# Reading a Nanobody Interface on a RelE/ParE Family Toxin

The target is a type II toxin-antitoxin system toxin of the RelE/ParE family, from Capnocytophaga; the sequence shown may be one domain of it. Such toxins are the harmful half of bacterial toxin-antitoxin pairs.

Target sequence: MDTLKIVWLPQARIQFHEIITYWAEELESVSYVQKIREDVQRVLEILKFSPRIGRTVEDTNEEVRRVTILRNYSIFYKWVEDYHEIQIIAFWDNRNDPNKLDLSY

The site combines two helical stretches, the loop between them and a strand. It mixes greasy residues (Trp8, Phe16, Ile20, Val30, Val40) with charged ones (Arg13, Glu25, Glu28, Arg37, Glu38).

The binder is a nanobody, a single antibody domain. It meets this site through its CDR2 and CDR3 loops and some framework residues. Both chains are numbered sequentially.

Starting binder sequence: EVQLQESGGGLVQAGGSLRLSCAASGSYFSGKTVGWYRQAPGKQREVVAVINVGGRAFYVDSVKGRFTISRDNAKNTVYLQMNSLKPEDTAVYYCNVLEWLPGEEGEWGKGTLVTVSS

Every structure and outcome here is computed; nothing has been measured in a laboratory. Each trial mutates the best design so far, called the template, and a mutation is carried forward only if the prediction improves.

## The CDR2 edge near Glu28

Trial 1 is p.Arg56Lys. In the template, Arg56 in CDR2 forms a salt bridge with the target's Glu28. Can another positive side chain do the same job?

Prediction: the mutation is neutral, and the template stays. Lys56 scarcely reaches Glu28, so the original salt bridge probably contributes little overall.

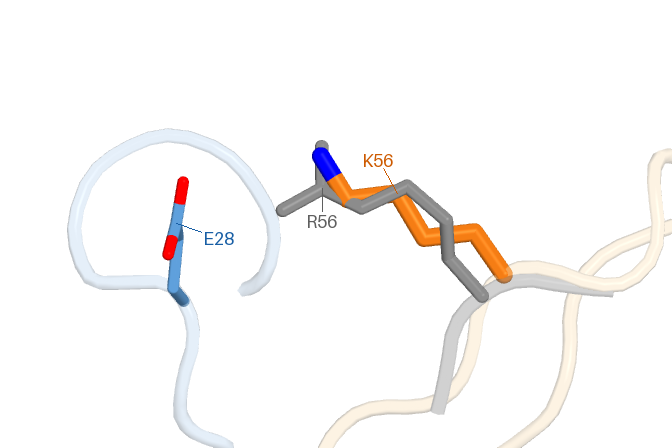
Close-up of p.Arg56Lys, with the old side chain in gray, the new one in orange and the target's Glu28 in blue. Each close-up shows one of several predicted models, with close polar atoms joined by dashes; the description keeps to bonds found in a majority of the models.

Trial 2 pairs p.Arg56Ile with p.Phe58Leu. Arg56 holds its salt bridge to the target's Glu28, while Phe58 packs against Ala24, Glu25, Glu28 and Ser29. What happens when the charge and the aromatic ring both go?

Prediction: binding is essentially unchanged, and the template stays. Ile56 finds no steady partner, and Leu58 rests on Glu28 and Val30. Elsewhere, the binder's Thr33 gains a hydrogen bond to the target's Glu25, but Tyr59 loses its backbone bonds to Ser29 and Val30. Gains and losses may simply offset each other.

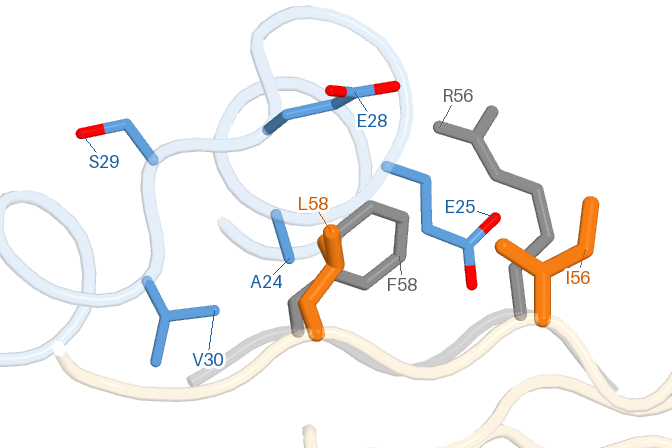
Close-up of p.Arg56Ile and p.Phe58Leu beside the target's Ala24, Glu25, Glu28, Ser29 and Val30.

## The CDR3 turn at Pro102

Trial 3 is p.Pro102Leu. Pro102 in CDR3 packs against the target's Phe16, Arg37, Val40 and Gln41, and its backbone hydrogen-bonds to Trp8. Does a larger greasy side chain fill this spot better?

Prediction: the mutation is predicted to weaken binding, so the template stays. The model gives no reliable placement for Leu102. Leucine is bulkier and more flexible than proline, which may disturb a snug turn.

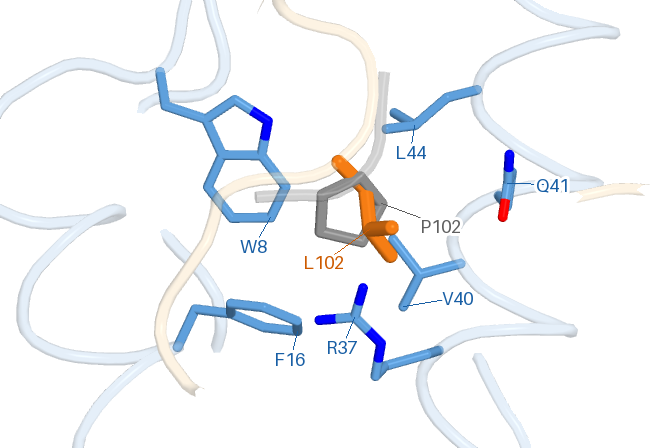
Close-up of p.Pro102Leu with the target's Trp8, Phe16, Arg37, Val40, Gln41 and Leu44.

Trial 4 combines p.Glu99Ser with p.Pro102Lys. Glu99 only grazes the target's His17; Pro102 has the contacts just described. Would a long, charged side chain suit position 102?

Prediction: the pair is strongly disfavored by the calculation, and the template stays. Neither new residue is placed with confidence. Lysine brings a positive charge close to the target's Arg37, a plausible source of repulsion, though the two mutations are not separated.

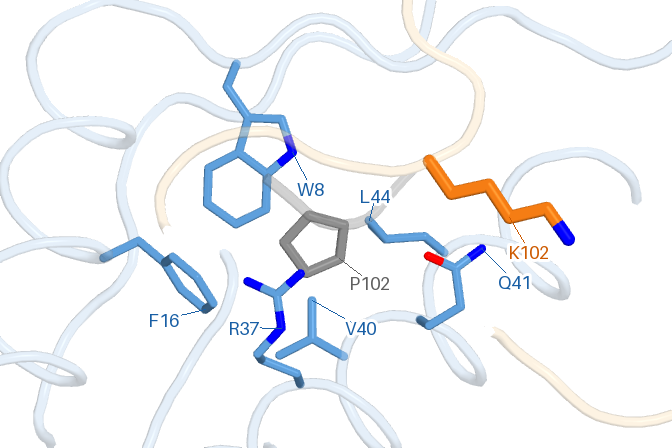
Close-up of p.Pro102Lys, laid onto the earlier design's pose, with the target's Trp8, Phe16, Arg37, Val40, Gln41 and Leu44.

## CDR2 and CDR3 in turn

Trial 5 joins p.Arg56His and p.Tyr59Leu. Arg56 pairs with the target's Glu28, and Tyr59 uses its backbone to hydrogen-bond with Ser29 and Val30. Is the tyrosine side chain dispensable if its backbone does the bonding?

Prediction: the pair is predicted to weaken binding, and the template stays. No trustworthy contacts emerge for either residue. Since losing the Arg56 salt bridge cost nothing earlier, the missing aromatic ring at 59 is the likelier suspect, but this is unproven.

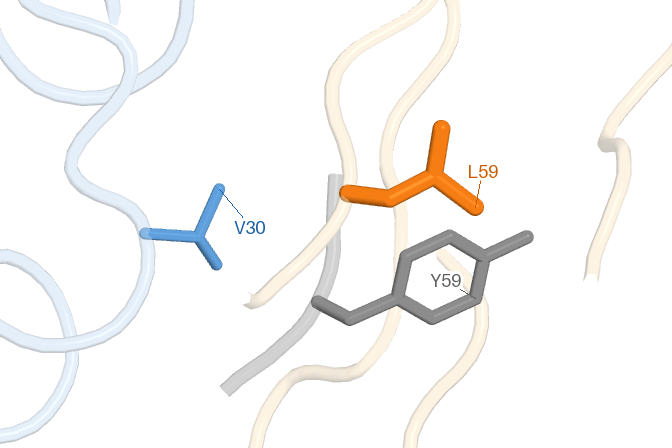
Close-up of p.Tyr59Leu with the target's Val30.

Trial 6 sets p.Arg56Asn beside p.Pro102Val. The first removes the charge facing the target's Glu28; the second changes the residue packed among Phe16, Arg37, Val40 and Gln41. Is valine, compact and greasy, a fair stand-in for proline?

Prediction: the complex is predicted to be destabilized, and the template stays. The new contacts cannot be read reliably. Valine lacks proline's rigid ring, which may matter here, though Asn56 could share the blame.

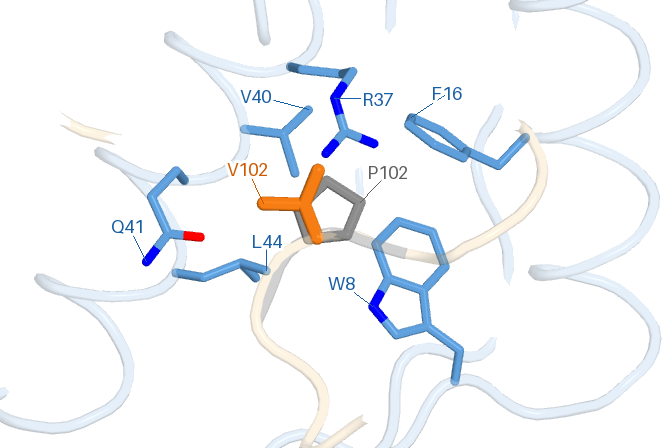
Close-up of p.Pro102Val with the target's Trp8, Phe16, Arg37, Val40, Gln41 and Leu44.

Trial 7 is p.Pro102Tyr, alone. The proline sits against the target's Phe16, Arg37, Val40 and Gln41, with its backbone bonded to Trp8. Could an aromatic ring profit from these neighbours?

Prediction: the calculation disfavors it heavily, and the template stays. Tyr102 has no dependable position. Tyrosine is far larger than proline, so crowding is a reasonable inference.

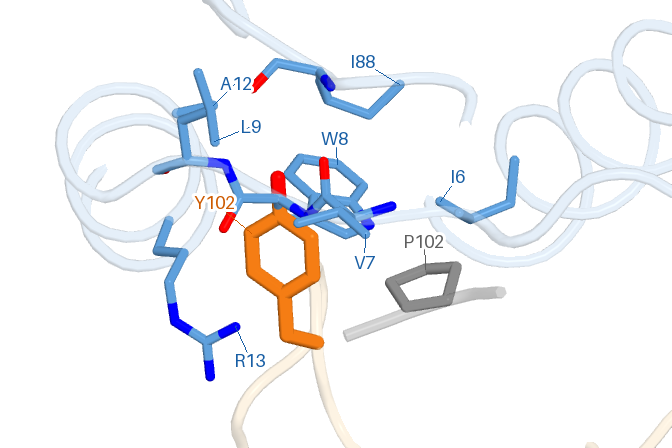
Close-up of p.Pro102Tyr, laid onto the earlier design's pose, with the target's Ile6, Val7, Trp8, Leu9, Ala12, Arg13 and Ile88.

Trial 8 brings together p.Tyr59Leu and p.Leu101Ala. Tyr59 makes backbone bonds to the target's Ser29 and Val30; Leu101, in CDR3, packs on Trp8, Arg13 and Phe16. How much side chain does this surface need?

Prediction: binding is predicted to weaken greatly, and the template stays. Neither replacement is confidently placed. Alanine offers much less greasy surface than leucine, a likely cost, but the trial cannot divide the loss between the two.

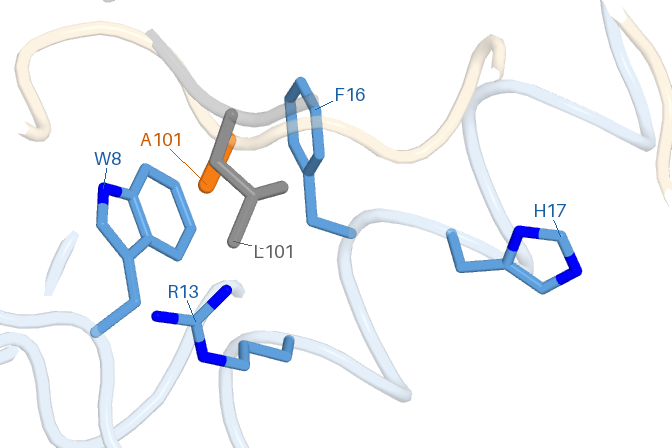
Close-up of p.Leu101Ala with the target's Trp8, Arg13, Phe16 and His17.

Trial 9 is p.Leu101Trp. The leucine packs on the target's Trp8, Arg13 and Phe16. Does the largest aromatic side chain add useful contact?

Prediction: the mutation is disfavored by the calculation, and the template stays. The model does not settle on a position for Trp101. Its bulk may exceed the room available.

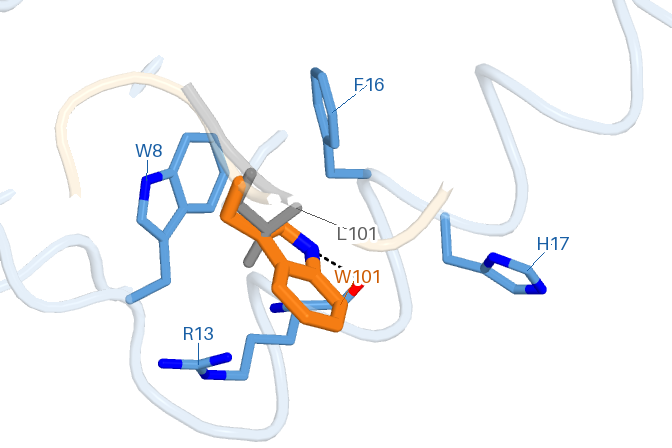
Close-up of p.Leu101Trp with the target's Trp8, Arg13, Phe16 and His17.

Trial 10 tests p.Asn52Tyr with p.Gly103Trp. Asn52, in CDR2, has only a marginal touch on the target's Glu25; Gly103, in CDR3, gives a backbone hydrogen bond to Gln41. Is there space for two large rings?

Prediction: the complex is predicted to be severely destabilized, and the template stays. Neither ring has a credible placement. Swapping glycine, which has no bulky side chain, for tryptophan probably causes crowding, but Tyr52 is not cleared.

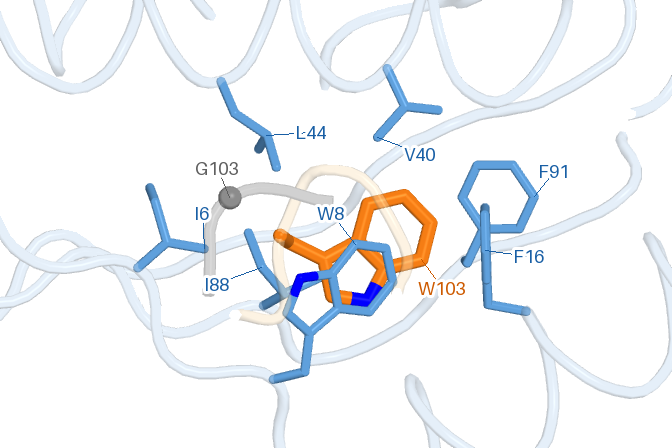
Close-up of p.Gly103Trp, laid onto the earlier design's pose, with the target's Ile6, Trp8, Phe16, Val40, Leu44, Ile88 and Phe91.

Trial 11 couples p.Phe58Leu with p.Glu104Pro. Phe58 packs on the target's Ala24, Glu25, Glu28 and Ser29; Glu104 packs on Trp8 and forms a salt bridge with Arg13. Can the interface spare both?

Prediction: the pair is strongly disfavored by the calculation, and the template stays. The new contacts remain unresolved. Proline cannot replace glutamate's negative charge opposite Arg13, and Phe58Leu was tolerated in an earlier pair, so suspicion leans towards position 104 without settling there.

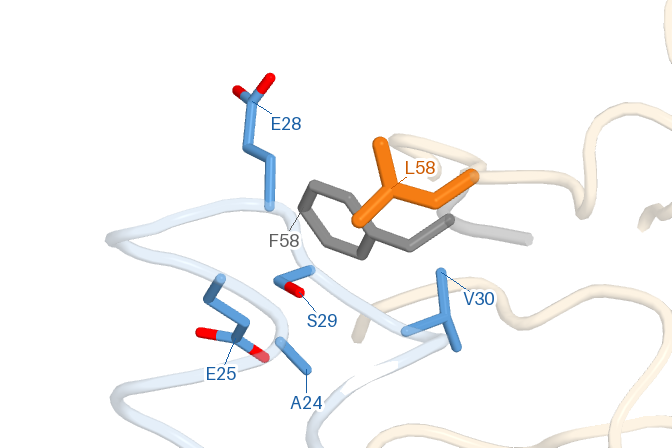
Close-up of p.Phe58Leu with the target's Ala24, Glu25, Glu28, Ser29 and Val30.

## The CDR2 stretch beside Val30

Trial 12 makes p.Val50Ile and p.Tyr59Phe together. Val50 packs on the target's Val30, and Tyr59 bonds through its backbone to Ser29 and Val30. What do a slightly larger greasy side chain and the loss of a hydroxyl do?

Prediction: the pair is predicted to strengthen binding, and both mutations enter the template. Ile50 still packs on Val30, and Phe59 keeps the same backbone bonds. Phenylalanine retains the ring while shedding a polar group that had no listed partner, which may help; the contacts do not show which mutation matters.

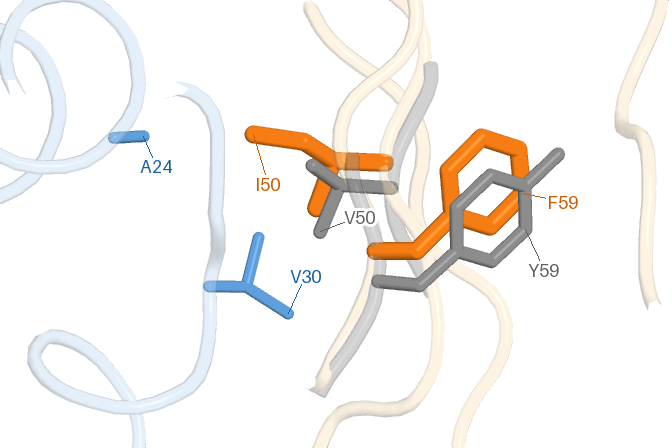
Close-up of p.Val50Ile and p.Tyr59Phe with the target's Ala24 and Val30.

Trial 13 tries p.Phe59Leu and p.Leu98Ile. Phe59 makes backbone bonds to the target's Ser29 and Val30; Leu98, in CDR3, packs on Ile20. Are these greasy residues interchangeable with others?

Prediction: binding is predicted to weaken greatly, and the template stays. Ile98 still packs on Ile20 and has a backbone bond to Arg37, whereas Leu59 loses steady contact. Loss of the aromatic ring at 59 is the likelier cause, though not isolated.

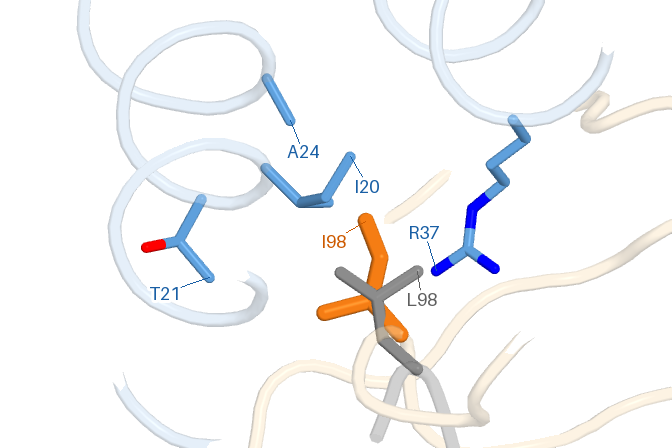
Close-up of p.Leu98Ile with the target's Ile20, Thr21, Ala24 and Arg37.

## The CDR3 tip and its flanks

Trial 14 is p.Leu101Tyr. Leu101 packs on the target's Trp8, Arg13 and Phe16. Does a ring carrying a hydroxyl fit where leucine sits?

Prediction: the mutation is favored by the calculation, and Tyr101 joins the template. It keeps all three packing contacts and adds a side-chain hydrogen bond to the backbone of Arg13. That combination of aromatic and polar character probably explains the gain.

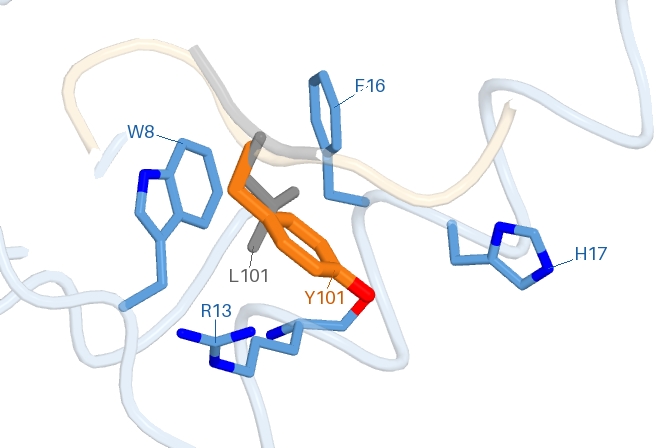
Close-up of p.Leu101Tyr with the target's Trp8, Arg13, Phe16 and His17.

Trial 15 pairs p.Ile50Val with p.Leu98Glu. Ile50 packs on the target's Val30; Leu98 packs on Ile20 and bonds through its backbone to Arg37. Can an acidic side chain replace a greasy one here?

Prediction: the complex is predicted to be stabilized, and both mutations are carried forward. Val50 still packs on Val30. Glu98 packs on His17 and Ile20, hydrogen-bonds to Thr21 and keeps the backbone bond to Arg37. Its polar end plausibly suits Thr21, but the trial does not isolate it.

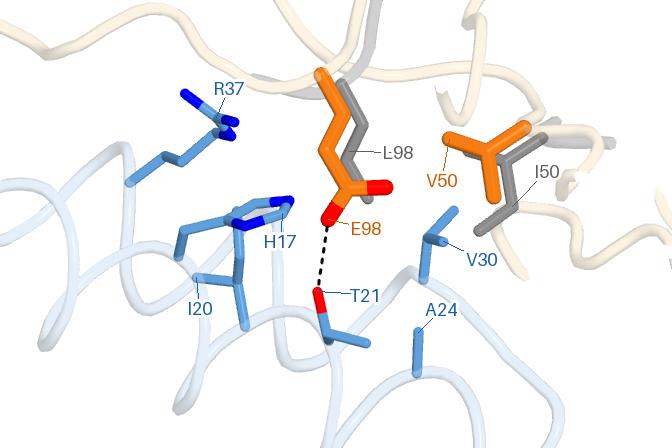
Close-up of p.Ile50Val and p.Leu98Glu with the target's His17, Ile20, Thr21, Ala24, Val30 and Arg37.

Trial 16 combines p.Arg56Thr and p.Pro102Asp. Arg56 pairs with the target's Glu28; Pro102 now packs on Trp8, Phe16, Val40 and Gln41, with its backbone bonded to Trp8. Would a negative charge work at 102?

Prediction: the pair is heavily disfavored by the calculation, and the template stays. Neither residue is placed convincingly. A charged aspartate probably sits poorly among Trp8, Phe16 and Val40, although Thr56 changes too.

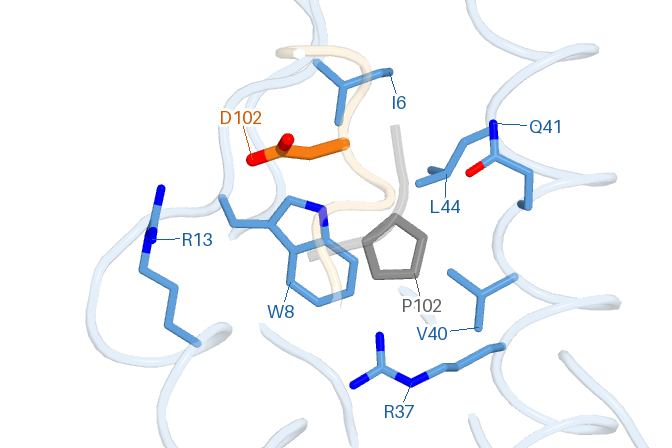
Close-up of p.Pro102Asp, laid onto the earlier design's pose, with the target's Ile6, Trp8, Arg13, Arg37, Val40, Gln41 and Leu44.

Trial 17 joins p.Trp100Ile and p.Tyr101Arg. Trp100 packs on the target's Arg37 and bonds to it through its backbone; Tyr101 packs on Trp8, Arg13 and Phe16 and hydrogen-bonds to the backbone of Arg13. Can a long positive side chain take over at 101?

Prediction: the complex is predicted to be severely destabilized, and the template stays. Ile100 keeps only the backbone bond. Arg101 still packs on the same three residues, but its charge lies close to that of Arg13; repulsion is a likely contributor, alongside the lost tryptophan.

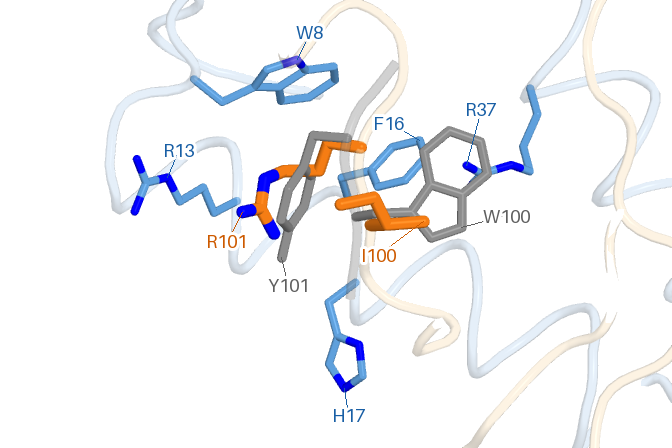
Close-up of p.Trp100Ile and p.Tyr101Arg with the target's Trp8, Arg13, Phe16, His17 and Arg37.

Trial 18 is p.Tyr101Leu. Tyr101 packs on the target's Trp8, Arg13 and Phe16 and bonds to the backbone of Arg13. With the surroundings changed, does leucine now serve as well?

Prediction: the mutation is predicted to weaken binding, and the template stays. Leu101 keeps the packing but, having no hydroxyl, loses the hydrogen bond. Glu98 also loses its bond to Thr21, and Glu104 its bond to the backbone of Trp8.

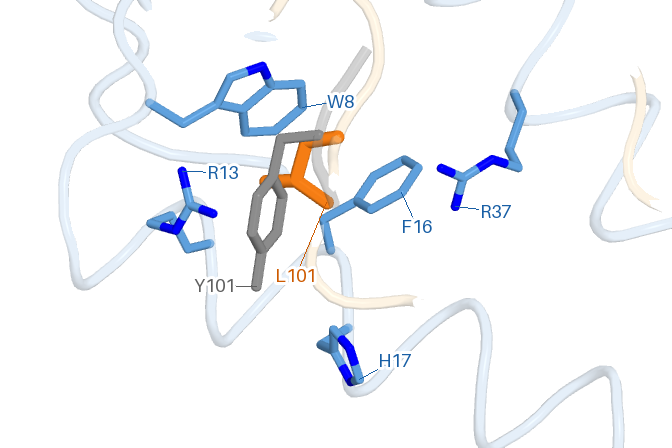
Close-up of p.Tyr101Leu with the target's Trp8, Arg13, Phe16, His17 and Arg37.

## The best design

The template left by trial 15 is the overall best, and it is predicted to bind far better than the start. It differs by p.Tyr59Phe, p.Leu98Glu and p.Leu101Tyr; position 50 is valine again.

Final binder sequence: EVQLQESGGGLVQAGGSLRLSCAASGSYFSGKTVGWYRQAPGKQREVVAVINVGGRAFFVDSVKGRFTISRDNAKNTVYLQMNSLKPEDTAVYYCNVEEWYPGEEGEWGKGTLVTVSS

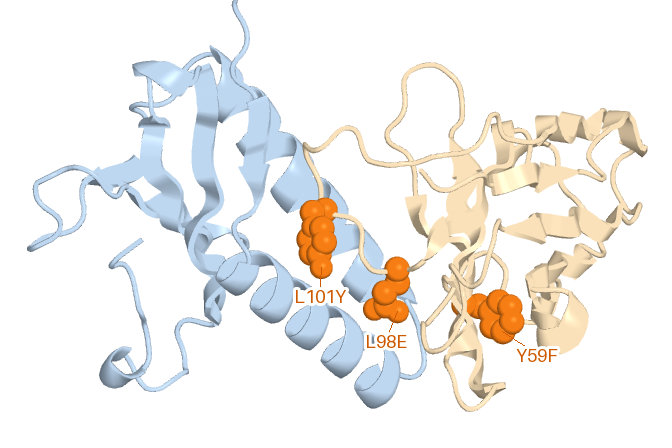
The whole final complex, with the target in pale blue, the binder in pale orange and the side chains that differ from the start as orange spheres.

## What this target wants from a binder

The predictions favor a CDR3 that meets Trp8, Arg13 and Phe16 with a tyrosine at 101. This is the best-supported lesson: tyrosine beats leucine in both direct comparisons. Tryptophan alone does worse than leucine, while alanine and arginine fail only in pairs.

Next to it, the predictions favor keeping Pro102. Leucine and tyrosine lose there on their own, and lysine, valine and aspartate lose in company. Bulk and charge both look unwelcome.

At 98, glutamate appears to suit His17, Ile20 and Thr21, though it arrived with another mutation. Keeping Gly103 small and Glu104 negative, opposite Arg13, also seems prudent, but each was tested only in a pair.

In CDR2, an aromatic residue at 59 is favored, preferably phenylalanine; leucine fails there in every pair tried. Position 50 needs a modest greasy side chain against Val30, and valine and isoleucine both serve. Position 56 looks forgiving: lysine is neutral, and the salt bridge to Glu28 seems to be a minor asset.

Above all, the predictions advise against crowding the CDR3 turn, placing positive charge beside Arg13, or giving up the ring at 59.